Designing an antibody Fv against a betaproteobacterial DNA-binding protein

The binder covers a patch of this DNA-binding protein where an arginine-bearing helix runs into a loop of small, mostly nonpolar residues, with another arginine near the C-terminus at its edge. All structures and outcomes here are computed, not measured.

Target sequence: MQTNDLAEKMLKEFGPLMGGEDLRRALGYRTSAALARAARMGAVGVAVFDIPNRRGKFALTVDVAAWLTSLRNRKV

Starting heavy chain (HC) and light chain (LC): VH: QVQLVESGGGLVQPGGSLRLSCAASGLTVGNYLMNWVRQAPGKGLEWVSVILITGTIGYADSVKGRFTISRHNSKNTLYLEMNSLRPEDTAVYYCARYSADDDDDGDVWGQGTTVTVSS VL: DIQLTQSPSSLSASVGDRVTITCQASQDIGKDLNWYQQKPGKAPKLLIYDASTLATGVPSRFSASGSGTDFTFTISSLQPEDIATYYCQHPRYSPSNAYTFGGGTKVEIK

This is the structural model for those sequences.
């Protein structure tokens, strides 16, 4: 399955949790400020969340992979 | 090129129901956070509801439990199902895609559809 | 919950006048504030985002500034086509108090 293949590759590279520059790059934001603004507005394509005692936004790697796969599979 | 067109407004009795539609062209509704905003006659803008890209939903307290936002990907259409309508729901209803960052084409708003709740 | 208070609620001015509108947030919102123009019978149009950045195609007579709780919107030289109601907006998601608009300021020509 397409999502399963990408998710497996990303899990191997990043582990189950993405944050920091890896998350920003995977979601396609040019700066951390741009990601932060999008997160406050609710415009990010995956669920992003805080972790206690850690800075920045995080997302599950499988969610990022699923979202990227859904964008690729749109034929527009 | 990018366009949102609302429809489904009309005159309805208190306690009645209406379903508003927002047909999109030049954008895919599932790729953006999509909103309903209303404006009562002679009044200001009031946010009503949002559906996020992720499917997470928000409702203003004044409509929670009575209104349901949804989207239909194959029809590229946003909906607002309104139940238990009250006179204070009388307004022009806009659908809108807010701009999220500098690279967007800016905001997109429809022209609005009028809902009148009256005996 | 965040509330936005605009002042004044309405004003009349002559063509060429400088017009100033204020918006106060109930708590610190940084620069997360937009300004909209709504002409009679039309949908709102975004003029300014991030407190001070002009949207594409917006005339340079429009400007805005502020951060935190106090924000100002200015038309440097009022034109006849600027007859509209102006709204500030805090463009943040919340499950029940999202994308909050101010009460609006109606601008008329004398």
């Amino acid at each position: 399955m397409q999502t399963n293949d990408l998710a497996e590759k990303m899990l191997k590279e990043f582990g189950p949790l993405m944050g920091g520059e890896d998350l920003r790059r995977a979601l396609g934001y040019r700066t951390s400020a741009a990601l932060a603004r999008a997160a406050r507005m609710g415009a990010v394509g995956v669920a992003v969340f805080d972790i206690p005692n850690r800075r920045g936004k995080f997302a599950l790697t499988v969610d990022v992979a699923a979202w990227l796969t859904s964008l690729r599979n749109r034929k527009v | 090129q990018v366009q949102l067109v609302e429809s489904g407004g009309g005159l309805v009795q208190p306690g009645g129901s209406l379903r508003l539609s927002c047909a999109a062209s030049g954008l895919t509704v599932g790729n953006y956070l999509m909103n309903w905003v209303r404006q009562a006659p002679g009044k200001g803008l009031e946010w009503v509801s949002v559906i996020l890209i992720t499917g997470t939903i928000g409702y203003a307290d004044s409509v929670k439990g009575r209104f349901t936002i949804s989207r239909h990907n194959s029809k590229n259409t946003l909906y607002l199902e309104m139940n238990s309508l009250r006179p204070e729901d009388t307004a022009v209803y806009y659908c809108a895609r807010y701009s999220a960052d500098d690279d967007d084409d800016g905001d997109v708003w429809g022209q609005g559809t009028t809902v009148t709740v009256s005996s | 919950d965040i509330q936005l208070t605009q002042s004044p609620s309405s004003l009349s001015a002559s063509v060429g006048d400088r017009v100033t509108i204020t918006c106060q947030a109930s708590q610190d919102i940084g620069k997360d504030l937009n300004w909209y123009q709504q002409k009679p019978g039309k949908a709102p149009k975004l003029l300014i985002y991030d407190a001070s950045t002009l949207a594409t195609g917006v005339p340079s007579r429009f400007s805005a500034s502020g951060s935190g709780t106090d924000f100002t919107f200015t038309i440097s030289s009022l034109q006849p086509e600027d007859i509209a109601t102006y709204y500030c907006q805090h463009p943040r998601y919340s499950p029940s108090n999202a994308y909050t608009f101010g009460g609006g300021t109606k601008v008329e020509i004398k």

Numbering is sequential along each chain, and residues without a chain label belong to the target. At the start, LC D32 and LC D50 form salt bridges with R40 and R37, while LC Y93 and LC Y99 hydrogen-bond to the backbones of R40 and M41. HC L33 and HC A100 lie against M41, the second HC binding loop covers the target's loop, and HC N31 hydrogen-bonds to R74.

What does HC N31F+I53L+Y98M+G106R do to the starting design? Predicted affinity falls sharply. Phenylalanine cannot keep the side-chain hydrogen bond from HC N31 to R74, and HC I53 had rested on A43 and G45. This candidate has no reliable modelled complex, so the cause stays open.

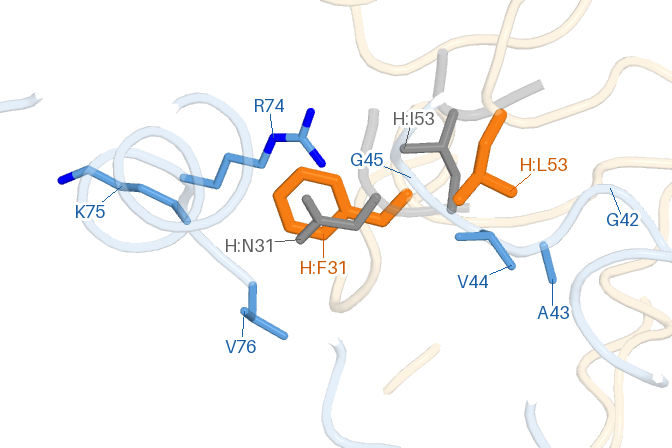
HC I53L and HC N31F near A43, G45 and R74, with old side chains gray, new ones orange and target residues blue. Only one of the repeated predictions is pictured each time, with dashes for its possible hydrogen bonds; the discussion ignores those that don't recur across predictions.

How does HC L33V+D103E + LC D50Q+R92Y fare? It is predicted to be deleterious. Its placement is uncertain, but neutral glutamine cannot preserve the LC D50 salt bridge with R37, a plausible cost on this basic surface.

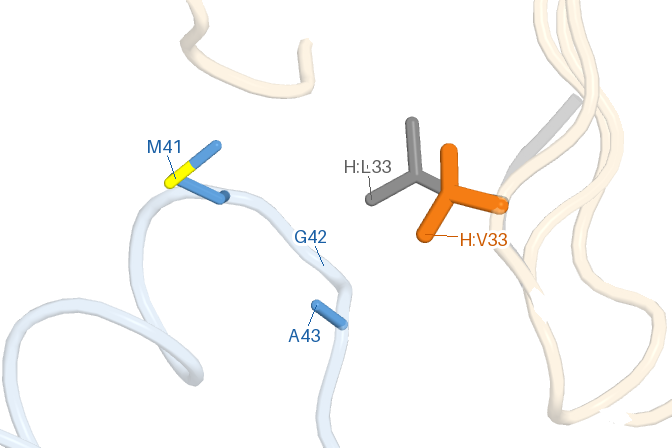
HC L33V beside M41, G42 and A43.

What follows from HC T28F+N31R + LC R92K+Y99W? Predicted affinity falls a long way, and no dependable binding geometry emerges. Arginine at HC 31 may repel R74, while tryptophan lacks the hydroxyl that LC Y99 offered to the M41 backbone.

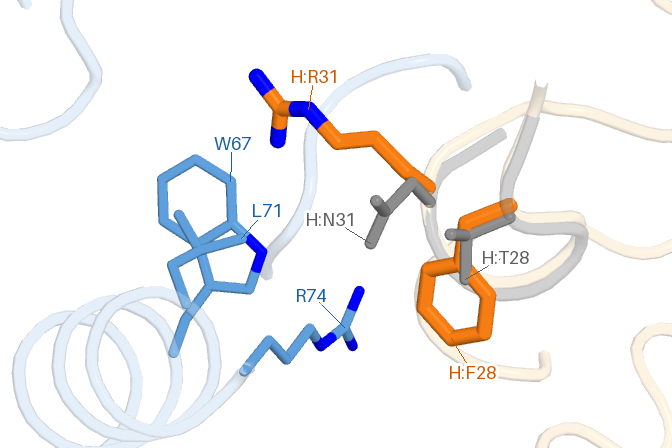
HC N31R and HC T28F, overlaid on the earlier pose near W67, L71 and R74.

And HC L33R+S99T+A100G + LC Y93W? The set is predicted to be strongly deleterious. The new contacts are unclear, but two nonpolar neighbours of M41 change: HC L33 becomes long and charged, and HC A100 loses its methyl group. Either could spoil the fit around the methionine.

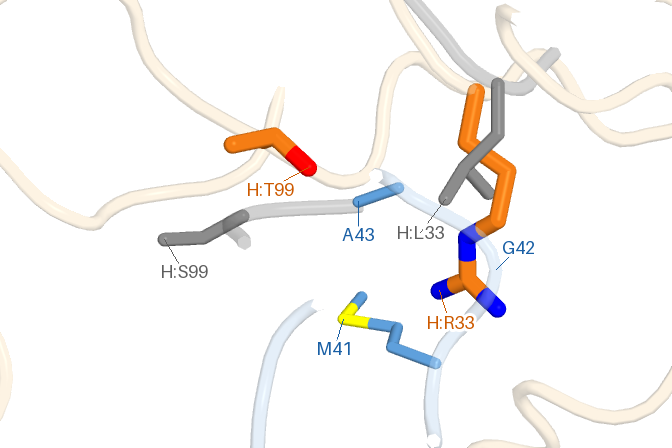
HC L33R and HC S99T, superposed on the earlier pose beside M41, G42 and A43.

Where does HC G58S+S99P + LC L33Y+S52T lead? Predicted affinity falls steeply, with no trustworthy docking. Only HC S99 had even grazed the target, at M41, so contacts do not explain the loss. Altered loop shape is one possibility.

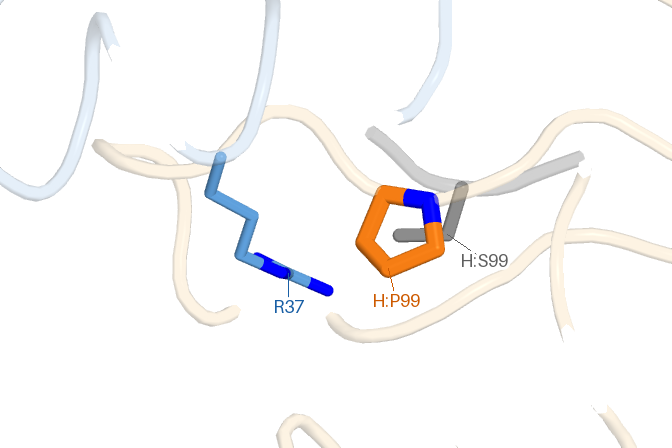
HC S99P with R37.

What is the effect of HC G30F+L33A + LC P91I? It is predicted to be roughly neutral, so the starting design is kept. HC F30 gains packing and a backbone hydrogen bond with R74, and LC I91 presses on M41, which proline only brushed. HC A33, however, gives up leucine's packing on M41 and A43. Gains and losses may cancel.

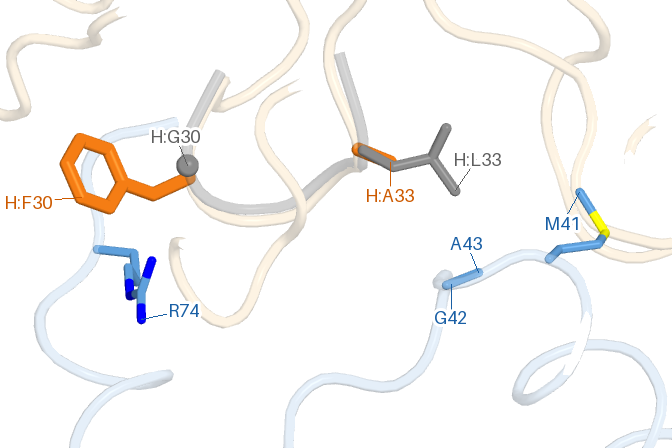
HC L33A and HC G30F with M41, A43 and R74.

How does HC D102N + LC P91R compare? Predicted affinity rises, making this the best design so far. LC R91 lies against M41 and LC Y93 gains packing on M41 and G42, although HC L33 loses its hold on M41 and LC R92 nears the like-charged R40. HC 102 goes from no stable contact to skimming Y29, A34 and R37. Better light-chain cover of M41, helped by arginine's long aliphatic stem, may explain the gain, but neither edit is isolated.

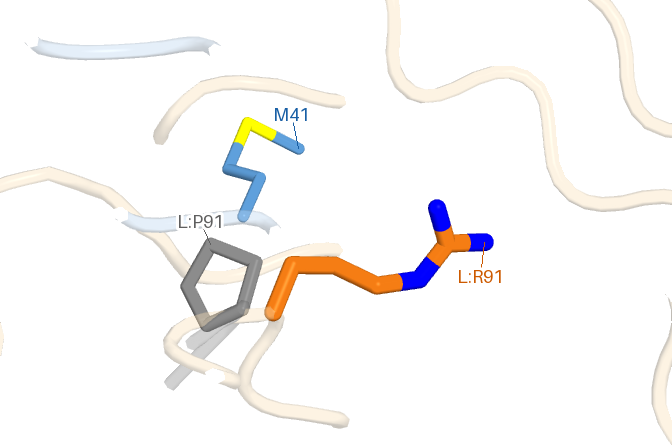
LC P91R beside M41.

What happens on adding HC G26R+G30K+N31L + LC R92Y? Predicted affinity falls heavily, and the binder cannot be placed with confidence. Leucine forfeits the hydrogen bonds from HC N31 to R74 and the K75 backbone, and the added positive charges probably suit that basic segment poorly.

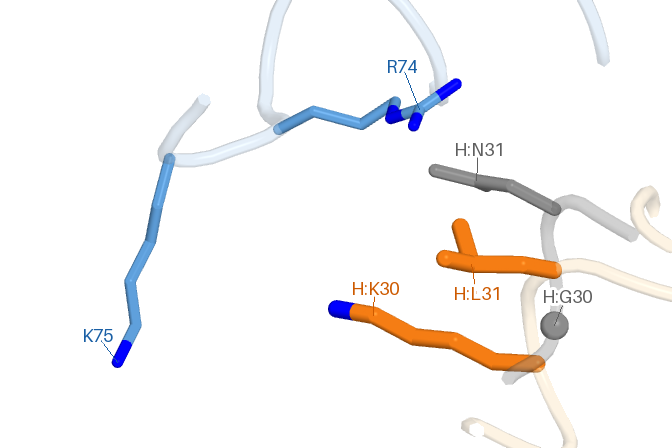
HC N31L and HC G30K near R74 and K75.

What about HC L33E+I53V + LC Y93F? These edits are predicted to be highly deleterious. No reliable structure shows why, though glutamate would put a charge where HC L33 met the nonpolar A43. The other edits trim side chains that lay on G45 and on M41 and G42.

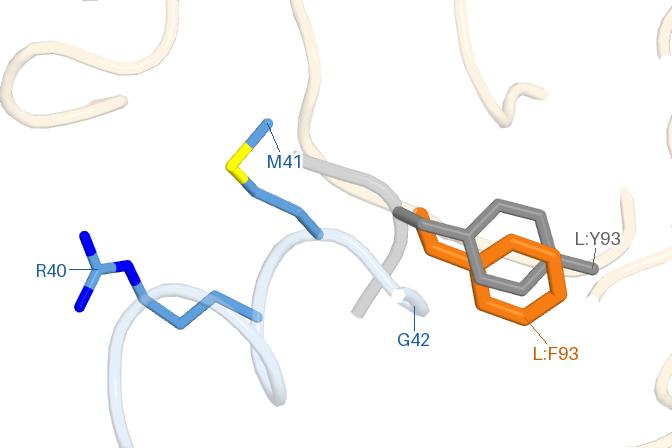
LC Y93F, laid onto the earlier pose with R40, M41 and G42.

How does the pair HC L33H + LC R91L perform? Predicted affinity falls markedly, leaving the binding mode unresolved. A polar ring may fit badly where HC L33 touched A43, and the contact of LC R91 with M41 is altered at the same time.

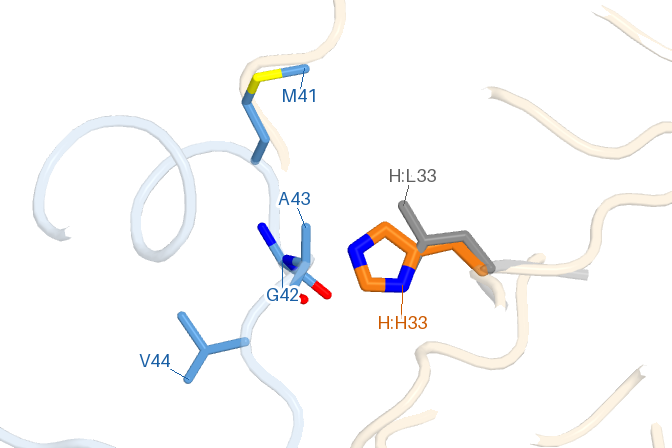
HC L33H, overlaid on the earlier pose beside M41 through V44.

What comes of HC T28Y+N31F+N102D+D105P? It is predicted to be beneficial and becomes the best design so far. Hydrogen bonds to R74 and the K75 backbone give way to packing: HC Y28 lies on R74, and HC F31 meets W67, S70, L71, R74 and V76. Aromatic rings seem to suit this partly hydrophobic patch. The restored HC D102 only skims A34 and R37, and HC 105 still has no lasting contact. HC N31F also appeared in the first candidate, so that loss probably depended on its companions or background.

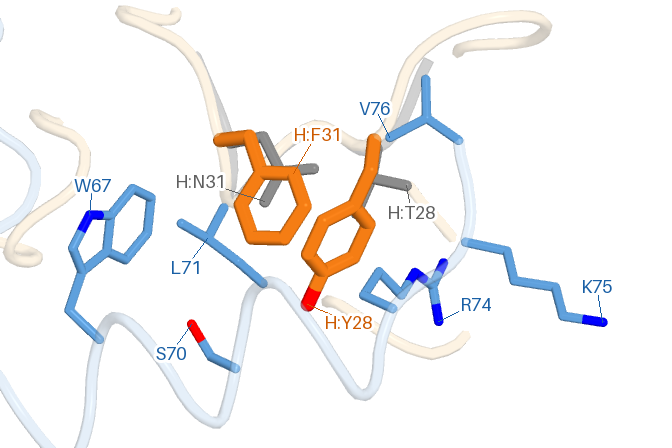
HC N31F and HC T28Y with W67, S70, L71, R74 and V76.

What does HC L52T+I53P+D103I bring? Predicted affinity rises, and all three edits are carried forward. HC I103 rests on R30, where aspartate had no stable contact. HC 53 shifts from G45 and W67 to A43, HC 52 loosens its contact with G42, and HC F31 loses W67 and S70. Nonpolar contact with R30 and A43 may outweigh these losses.

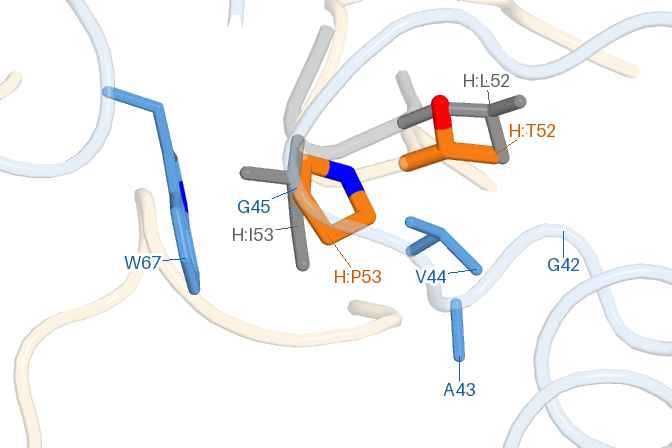
HC I53P and HC L52T near G42, A43, G45 and W67.

How does HC L33F + LC Y99K turn out? The pair is predicted to be severely deleterious, and yields no credible complex. Phenylalanine may be too bulky for leucine's place against M41 and A43, and flexible lysine may not reproduce tyrosine's hydrogen bond to the M41 backbone.

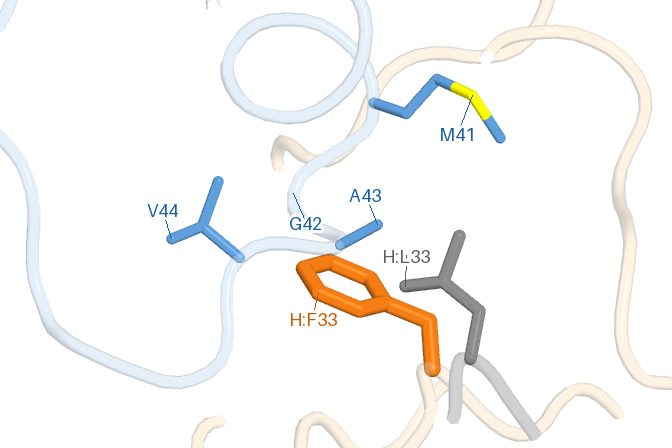
HC L33F, superposed on the earlier pose next to M41 through V44.

What results from HC P53L + LC Y49H+D50E+R91P? Predicted affinity falls sharply, and the new contacts cannot be trusted. Restoring proline removes the arginine that lay on M41, while glutamate keeps the charge of LC D50 but may misalign its salt bridge with R37. The contact of HC P53 with A43 is also at stake.

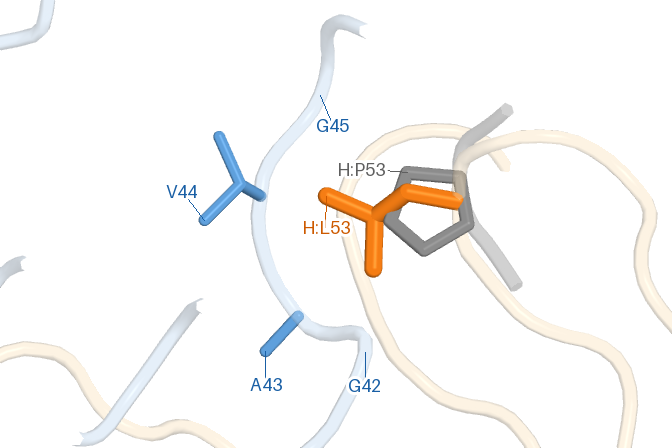
HC P53L beside G42 through G45.

What does HC Y32N+G106R + LC A55L+N97S do? Predicted affinity rises, giving a new best design so far. None of these positions holds a steady contact with the target before or after, so the contacts offer no explanation. An indirect effect on the binding loops is possible.

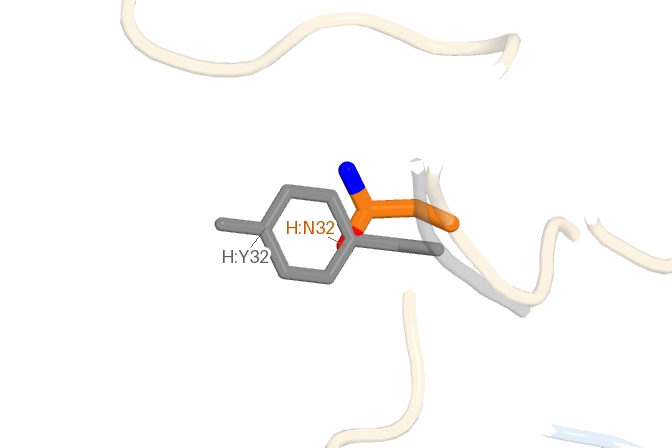
HC Y32N, with no target residue close enough to draw.

And HC F31W + LC Y99I? This candidate is predicted to be strongly deleterious. HC W31 keeps L71 and R74 but loses S70, and LC I99 loses the hydrogen bond to M41. New contacts from HC D101 to R37 and HC D102 to A34 do not compensate. Every replacement of LC Y99 accompanies a large fall, which suggests that its bond matters, though it is never edited alone.

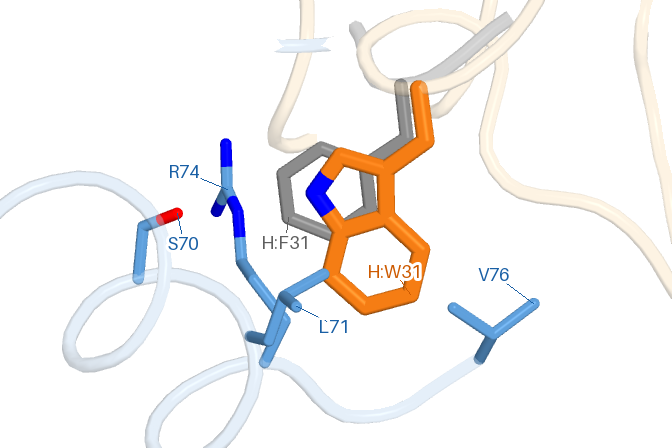
HC F31W with S70, L71, R74 and V76.

The best design overall carries HC T28Y+N31F+Y32N+L52T+I53P+D103I+D105P+G106R + LC A55L+P91R+N97S. Its predicted affinity is far above that of the start, and its interface is modelled with confidence.

Final sequences: VH: QVQLVESGGGLVQPGGSLRLSCAASGLYVGFNLMNWVRQAPGKGLEWVSVITPTGTIGYADSVKGRFTISRHNSKNTLYLEMNSLRPEDTAVYYCARYSADDIDPRDVWGQGTTVTVSS VL: DIQLTQSPSSLSASVGDRVTITCQASQDIGKDLNWYQQKPGKAPKLLIYDASTLLTGVPSRFSASGSGTDFTFTISSLQPEDIATYYCQHRRYSPSSAYTFGGGTKVEIK

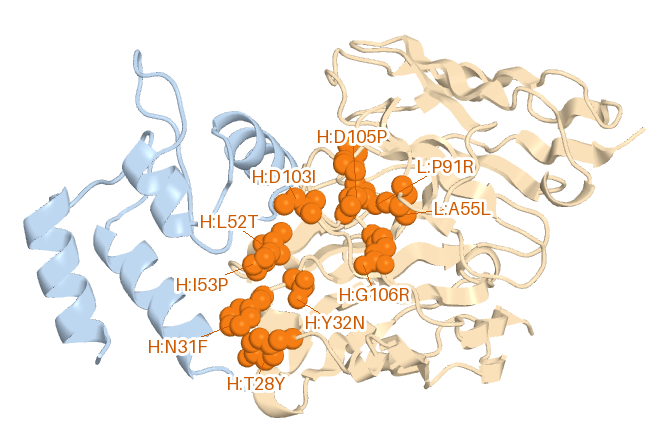
The final complex, with the target pale blue, the binder pale orange and side chains that differ from the start as orange spheres.

The predictions favor a binder that surrounds M41 with nonpolar surface, here from HC L33, HC A100, LC Y93 and probably the stem of LC R91, while LC Y93 and LC Y99 hydrogen-bond to the target backbone. They favor aspartates facing the arginines: LC D32 at R40, LC D50 at R37 and HC D102 at R30, with HC I103 alongside. Aromatic HC Y28 and HC F31 suit the patch around L71, R74 and V76, and compact HC P53 and HC T54 fit against A43 and V46. Because edits always come in groups, the warnings are inferences: avoid charged or ring-bearing residues at HC 33, added positive charge facing R74, and replacement of LC D50, LC Y93 or LC Y99.